Designing a nanobody against heterochromatin protein 1

The target was heterochromatin protein 1 from the springtail Orchesella cincta, in a sequence that may cover just one domain. The binder was a nanobody, numbered here sequentially along its chain.

Target sequence: MAKAGGQELRKHSGLERGLELGRILGVADDKGKLVFLVKFKGEQEPELVPASVANAKWPQQVIHFYRNRINWI

Starting nanobody: QVQLQESGGGLVQTGGSLRLSCKASGRTSNFALNAWSRQAPGKQREFVASILTEPGSTYYSGSVKGRFTVSRDNAKETVYLQMNDLKPEDSAVYYCAALELGGRWNFNGIKVYWGRGTQVTVSS

Co-folded model of the target and the binder:
């Protein structure tokens, strides 16, 4: 994916490289489209992943993320 | 605002079934997740089941897994909880919830709307 010699400076995303999900850090609503901020295992920088993708690939982790942020008072 | 209304509660014998409904009305929002919780007398409210609005993936507490099924009819904005093989320990007020994000690019803002609850009583 990344080329030697620096001709392509942009790293391919963890999603494009098929990396394992490490942790979901947050979620936002961008004009009715949900986007997750995720950190892939072995990567320092978090990345944005559309909810349509995250919900399909990691449904249980997405559900756990929401459950952990509910105030069950 | 958003209002959630549960229905379908009642009295049932051990081993029986009930189907709860939760209908959303008022200002309709982009809900990320719907959930069910329950509260028995003298206990704290506990999680029962949840469903992602899309693609409809579900998760259940261990105490109800295999007996309860959560589902959603997007066109009717209604969430269901099918409860089979009911036990006396399932007796509680059941509440539905809907989760809405608090605003654009607000990674910390989640709003939770709760219904008023419906009583489920399972007799021996």
């Amino acid at each position: 994916m990344a080329k030697a010699g620096g001709q392509e400076l942009r790293k391919h995303s963890g999603l494009e490289r098929g990396l394992e999900l490490g942790r979901i850090l947050g979620v936002a609503d961008d004009k009715g489209k949900l986007v997750f901020l995720v950190k892939f295992k072995g990567e320092q920088e978090p990345e944005l992943v559309p909810a349509s993708v995250a919900n399909a690939k990691w449904p249980q982790q997405v559900i756990h993320f929401y459950r952990n942020r509910i105030n069950w008072i | 605002q958003v209002q959630l209304q549960e229905s379908g509660g009642g009295l049932v014998q051990t081993g029986g079934s009930l189907r709860l409904s939760c209908k959303a009305s008022g200002r309709t929002s982009n809900f990320a997740l719907n959930a069910w919780s329950r509260q028995a007398p003298g206990k704290q409210r506990e999680f029962v089941a949840s469903i992602l609005t899309e693609p409809g993936s579900t998760y259940y507490s261990g105490s109800v897994k295999g007996r309860f099924t959560v589902s959603r009819d997007n066109a009717k904005e209604t969430v269901y909880l099918q409860m089979n093989d009911l036990k006396p320990e399932d007796s509680a007020v059941y509440y539905c919830a809907a989760l809405e994000l608090g605003g654009r690019w607000n990674f910390n803002g989640i709003k939770v709307y709760w219904g008023r609850g419906t009583q489920v009583t399972v007799s021996s």

The site on the target included strands carrying Val27, Ala28, Asp29, Leu34, Leu37 and Leu48, a helical stretch from Asn55 to Arg69, and a tail from Ile70 to Ile73. All structures and binding effects here are model predictions, not experimental findings. Each round edited the current lead, initially the starting nanobody, and was compared with it.

Round one changed Tyr59 to Leu in the nanobody's CDR2. Predicted binding was about the same. The tyrosine had rested against the target's Ile63, His64 and Arg67, but the variant could not be placed reliably, so this was weak evidence that leucine could do that job. The edit was not kept.

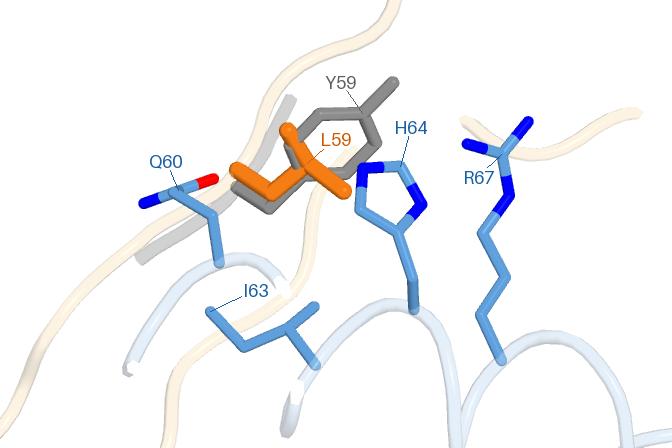
Tyr59 to Leu near target Gln60, Ile63, His64 and Arg67, with the old side chain gray, the new one orange and target residues blue. The close-ups each come from a single predicted structure, whose polar contacts are dashed; some don't hold up in repeat predictions, and the text doesn't count them.

Round two combined Leu52 to Phe in CDR2 with Leu99 to Val and Asn106 to Gly in CDR3. Together they were predicted to reduce affinity. Leu52 had nestled among the target's Asn55, Pro59, Val62, Ile63 and Tyr66, Leu99 had met Tyr66 and Ile70, and Asn106 had been peripheral. Resizing two packed leucines may have spoiled the fit, but no dependable pose emerged to show it.

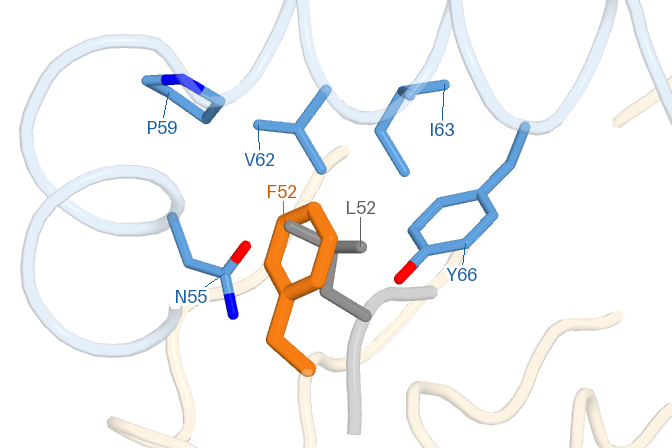
Leu52 to Phe with target Asn55, Pro59, Val62, Ile63 and Tyr66.

Round three introduced Ala32 to Ser in CDR1, with Gly103 to Asn and Ile110 to Arg in CDR3. This lowered predicted affinity and left the pose uncertain. Ala32 had touched the target's Tyr66, Gly103 had grazed Asp29, and Ile110 had lain against Arg69. Placing one arginine beside another was a possible source of repulsion.

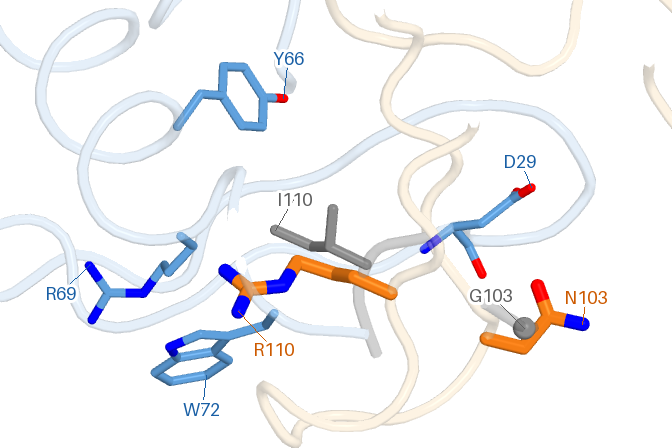
Ile110 to Arg and Gly103 to Asn with target Asp29, Tyr66, Arg69 and Trp72.

Round four tried Gly103 to Arg alone. This form was predicted to perform on a par with the current lead and was not adopted. Like the glycine, the arginine only brushed the target's Asp29, so the opposite charges made no salt bridge. Elsewhere, the nanobody's Leu101 picked up target Tyr66, while its Trp105 let go of Asp30.

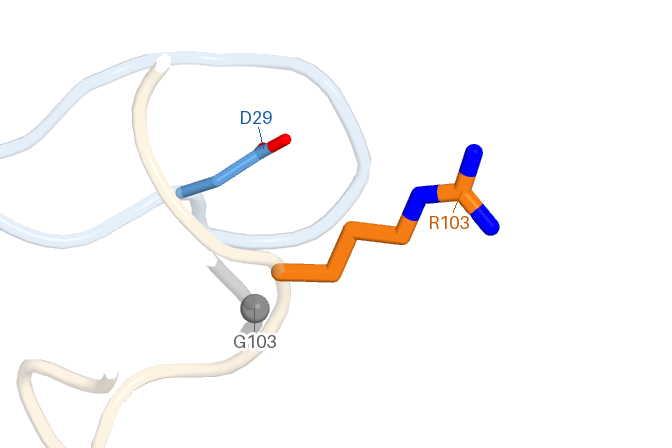
Gly103 to Arg with target Asp29.

Round five made Glu54 to Ser and Thr58 to His in CDR2, plus Asn106 to Tyr. Computed binding was weaker. Glu54 and Thr58 had made backbone hydrogen bonds with the target's Asn55 and Gln60, respectively. Such bonds depend on how a loop sits, which new side chains can alter, but without a trustworthy pose the cause stayed open.

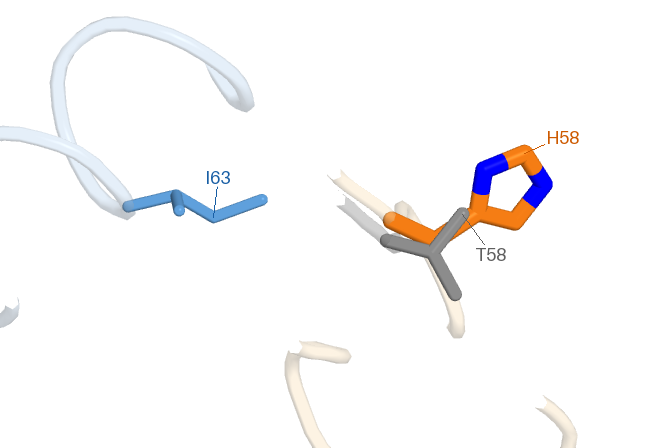
Thr58 to His with target Ile63.

Round six brought Thr58 to Leu, Leu99 to Phe and, also in CDR3, Val112 to Leu. The model treated the set as affinity-reducing and found no convincing arrangement for the complex. Leu99 and Val112 had shared the target's Ile70, so enlarging both may have crowded it. Thr58's bond to target Gln60 was also at stake.

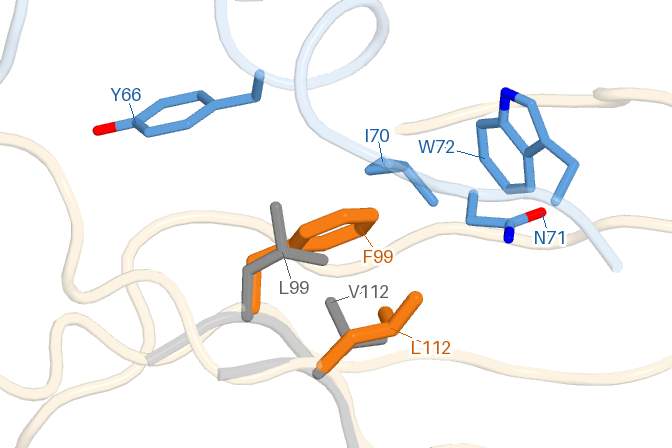
Leu99 to Phe and Val112 to Leu with target Tyr66, Ile70, Asn71 and Trp72.

Round seven put in Ala32 to Tyr and Leu33 to Trp in CDR1, and Ser57 to Ile in CDR2. These lowered the expected affinity. Ala32 and Leu33 had both leaned on the target's Tyr66, with Leu33 also reaching Ile63, while Ser57 had skimmed the helix. Two large neighboring rings may have been too much, though the variant's placement was too doubtful to tell. The starting nanobody remained the current lead.

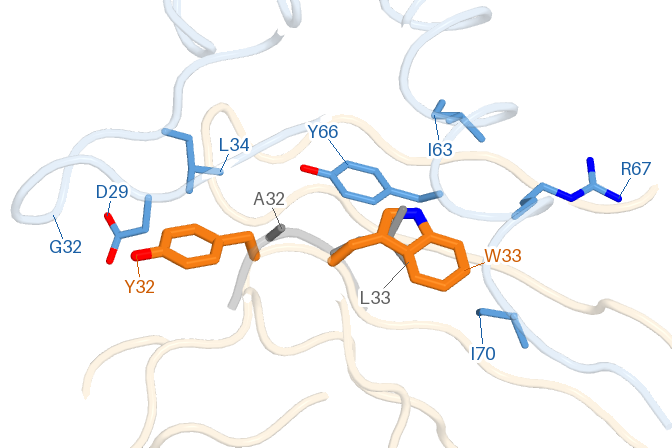
Leu33 to Trp and Ala32 to Tyr with target Leu34, Ile63, Tyr66, Arg67 and Ile70.

Round eight changed only Ala32 to Leu. This form was predicted to outperform the current lead, and it took over. Where alanine had reached only the target's Tyr66, leucine also reached Leu34, although the nanobody's Leu101 gave up its own contact there. The likely benefit was a longer nonpolar side chain bridging the target's helix and strand.

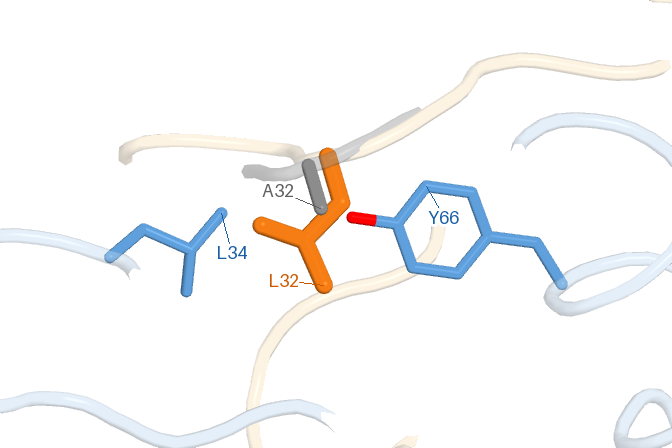
Ala32 to Leu with target Leu34 and Tyr66.

Round nine combined Leu33 to Phe with two CDR3 edits, Phe107 to Trp and Ile110 to Leu. Predicted binding was stronger, and all three were carried forward. Phe33 kept the target's Ile63 and Tyr66 and added Arg67 and Ile70. Trp107 retained Gly26, Val27, Ala28 and Leu37 on the target's strands, extended to Leu48, and formed a backbone-to-backbone hydrogen bond with Val27. Leu110 stayed on target Arg69 while trading Tyr66 for Val27. The nanobody's Arg104 lost a backbone bond to Asp29. Broader coverage of nonpolar surface plausibly outweighed that loss, but no single edit could claim the gain.

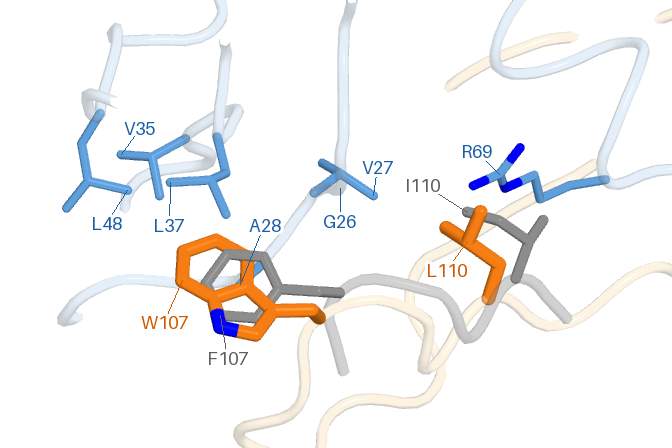
Phe107 to Trp and Ile110 to Leu with target Gly26, Val27, Ala28, Leu37, Leu48 and Arg69.

Round ten tried Leu32 to Phe, Asn106 to Tyr and Leu110 to Val. The combination was predicted to reduce affinity sharply. Phe32 had the same partners as leucine, and Tyr106 found the target's Leu37. The shorter Val110, however, lost target Arg69 and scarcely reached Val27. The nanobody's Phe33 also came off Arg67, and its Trp107 off Val27, suggesting that packing had loosened on both helix and strand.

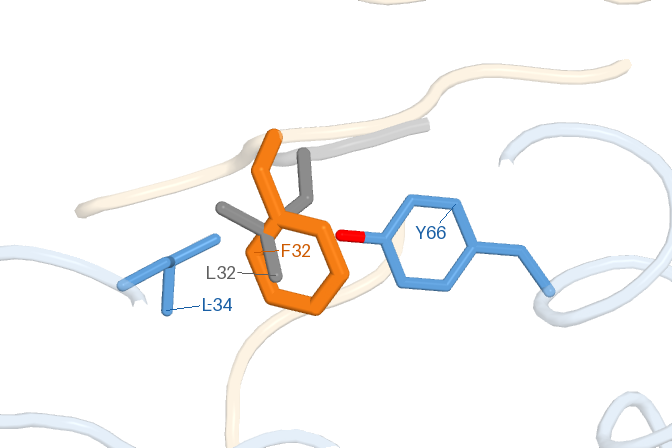
Leu32 to Phe with target Leu34 and Tyr66.

Round eleven paired Leu32 to Phe with Phe33 to Tyr and Leu99 to Phe. Introducing these lowered modelled affinity. Positions 32 and 99 kept their partners, and the nanobody's Leu110 gained target Tyr66, but Tyr33 no longer met Arg67 or Ile70. The added hydroxyl may have suited that spot poorly, or three rings may have crowded the target's Tyr66.

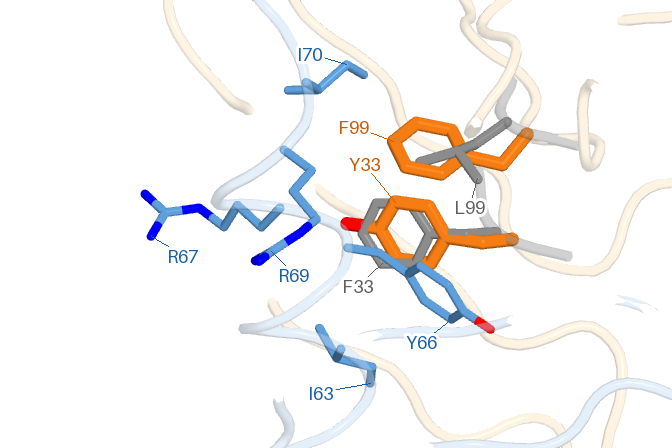
Phe33 to Tyr and Leu99 to Phe with target Ile63, Tyr66, Arg67, Arg69 and Ile70.

Round twelve tested Glu54 to Gln. This form performed about as well as the current lead in the predictions, and the lead stayed. The backbone hydrogen bond with the target's Asn55 survived, which suggested that the negative charge contributed little.

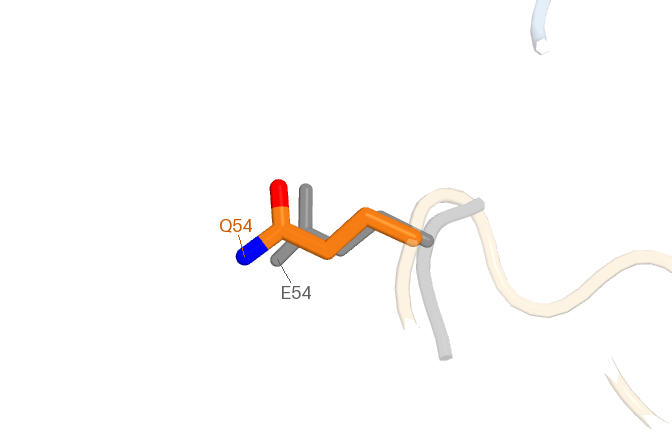
Glu54 to Gln, with no target residue close enough to be drawn.

Round thirteen changed Leu52 to Ile. Binding was predicted to weaken. Isoleucine kept the target's Asn55, Val62, Ile63 and Tyr66 but lost Pro59, and a new contact between the nanobody's Trp105 and target Asp29 did not compensate. Isoleucine is as large as leucine but branches nearer the backbone, so shape appeared to matter here beyond hydrophobicity.

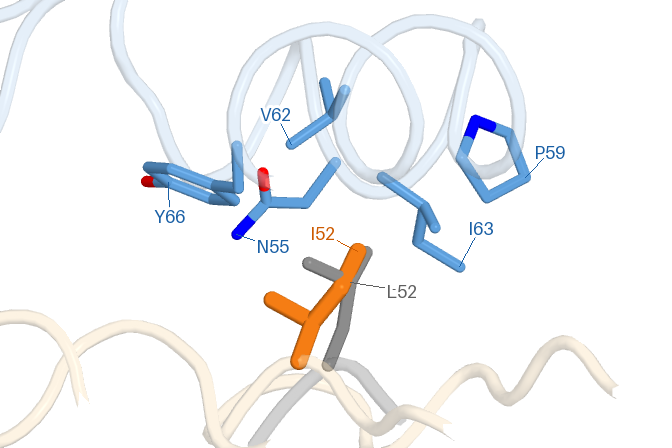
Leu52 to Ile with target Asn55, Pro59, Val62, Ile63 and Tyr66.

Round fourteen made Pro55 to Ser in CDR2, with Arg104 to Pro and Trp107 to Phe in CDR3. In the modelled complex, this was an affinity-reducing set. Ser55 largely lost proline's packing against the target's Asn55, and the nanobody's Glu54 exchanged its backbone bond there for a different hydrogen bond. Phe107 kept its packing partners but lost the backbone bond to target Val27. Position 104 had no steady contact before or after. Any of these edits could have unsettled its loop.

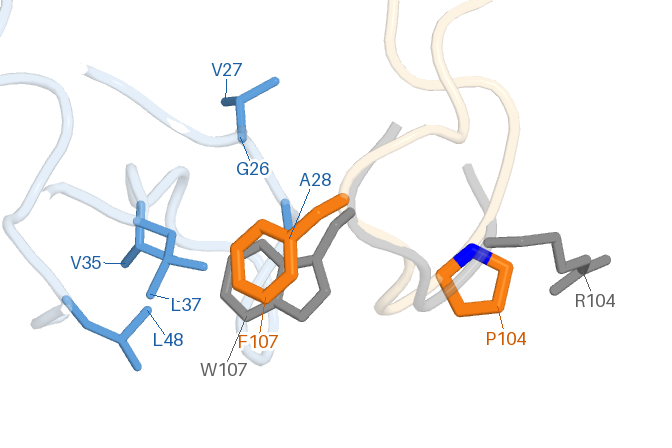
Trp107 to Phe and Arg104 to Pro with target Gly26, Val27, Ala28, Leu37 and Leu48.

Round fifteen introduced Leu32 to Pro, Ser57 to Gly and Leu110 to Phe. Predicted affinity held about level, and the edits were set aside. Pro32 still met the target's Leu34 and Tyr66, and Gly57 remained marginal. Phe110 added target Phe65 and Tyr66 to Val27 and Arg69, and the nanobody's Asn108 gained a backbone bond with Val27. The contacts did not explain why this wider interface brought no gain.

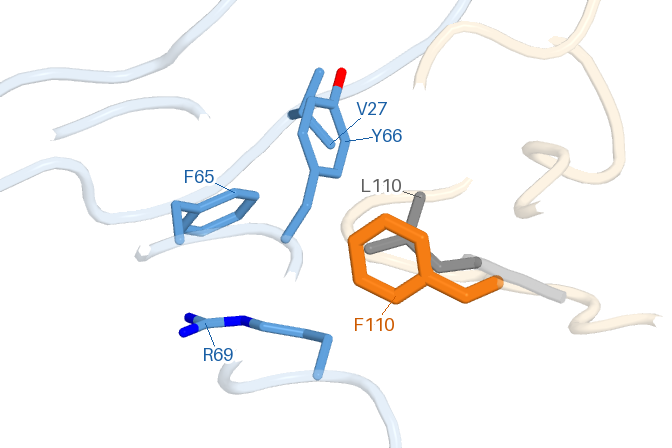
Leu110 to Phe with target Val27, Phe65, Tyr66 and Arg69.

Round sixteen combined Glu54 to Gln with Gly102 to Val and Val112 to Thr in CDR3. This form was predicted to do better and became the current lead. Thr112 gave up valine's contact with the target's Ile70 to lie against Asn71 and hydrogen-bond to its backbone. Threonine resembles valine in shape but carries a hydroxyl, which suits exposed backbone. The nanobody's Leu110 also gained target Tyr66, and its framework Trp114 gained Ile73. Gln54 kept its bond and had been neutral alone, so the benefit probably came from Thr112 or from Val102, which made no steady contact but might have stiffened the loop.

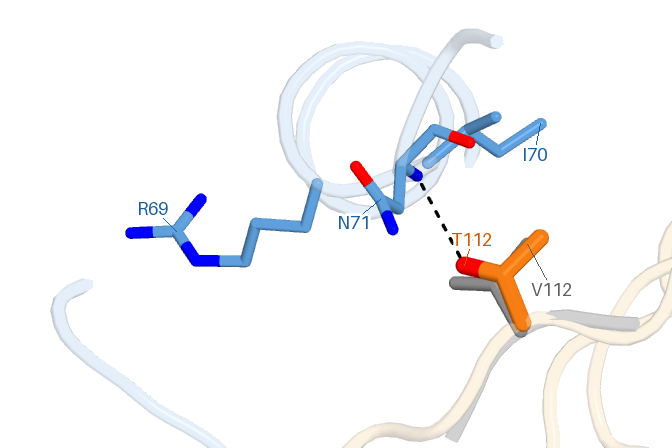
Val112 to Thr with target Arg69, Ile70 and Asn71.

Round seventeen tried Leu32 to Ile, Ser57 to Trp and, in CDR3, Leu101 to Asp. Computed binding was far weaker. Ile32 kept its partners and Trp57 reached the target's Pro59, but Asp101 lost Val27 and Ala28 and sat close to the like-charged Asp29. In CDR2, Pro55 lost target Asn55, Thr58 its bond to Gln60, and Tyr59 its contact with Arg67. Charge repulsion and displacement by the bulky tryptophan were both plausible causes.

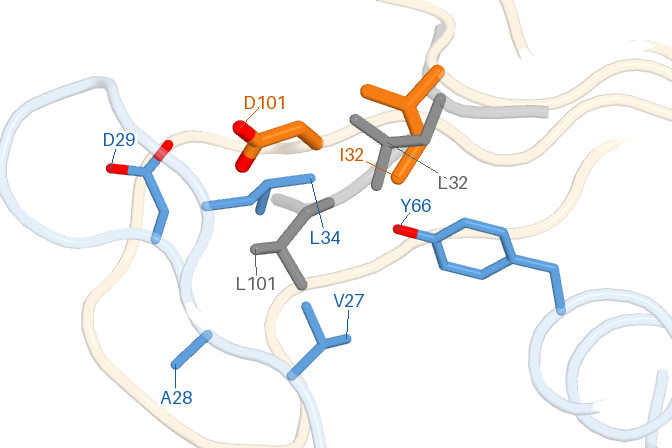
Leu101 to Asp and Leu32 to Ile with target Val27, Ala28, Asp29, Leu34 and Tyr66.

The best design was therefore the one from round sixteen, carrying Leu32, Phe33, Gln54, Val102, Trp107, Leu110 and Thr112. It was predicted to bind far better than the start, with a confidently modelled interface.

Final nanobody: QVQLQESGGGLVQTGGSLRLSCKASGRTSNFLFNAWSRQAPGKQREFVASILTQPGSTYYSGSVKGRFTVSRDNAKETVYLQMNDLKPEDSAVYYCAALELVGRWNWNGLKTYWGRGTQVTVSS

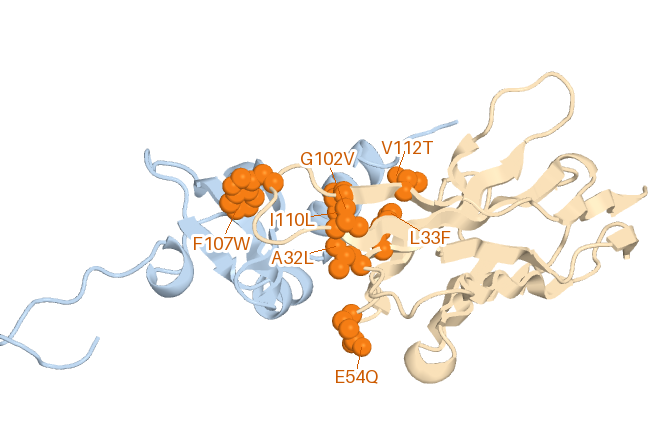
The final complex, with the target pale blue, the nanobody pale orange and side chains that differ from the start as orange spheres.

For this target, the predictions favored close nonpolar packing around its Tyr66 and Ile63, supplied by the nanobody's Leu32, Phe33, Leu52 and Leu99, with Tyr59 farther along the helix. Leucine had the most direct support, beating alanine at 32 and isoleucine at 52 in single edits. On the strands around target Val27 and Ala28, they favored the nanobody's Leu101, Trp105 and Trp107, with a side chain at 110 long enough to span Val27 and Arg69. At the edges, the favored design had CDR2 backbone bonds to target Asn55 and Gln60, a small hydroxyl-bearing residue at 112 beside Asn71, and framework Phe47 and Trp114 against Trp72.

The predictions argued against isoleucine at 52 and, less certainly because those edits came in groups, against an acid at 101, arginine or valine at 110, and piling large rings around the target's Tyr66. They rewarded side chains that fitted their patch of the target, and extra contacts alone were not enough.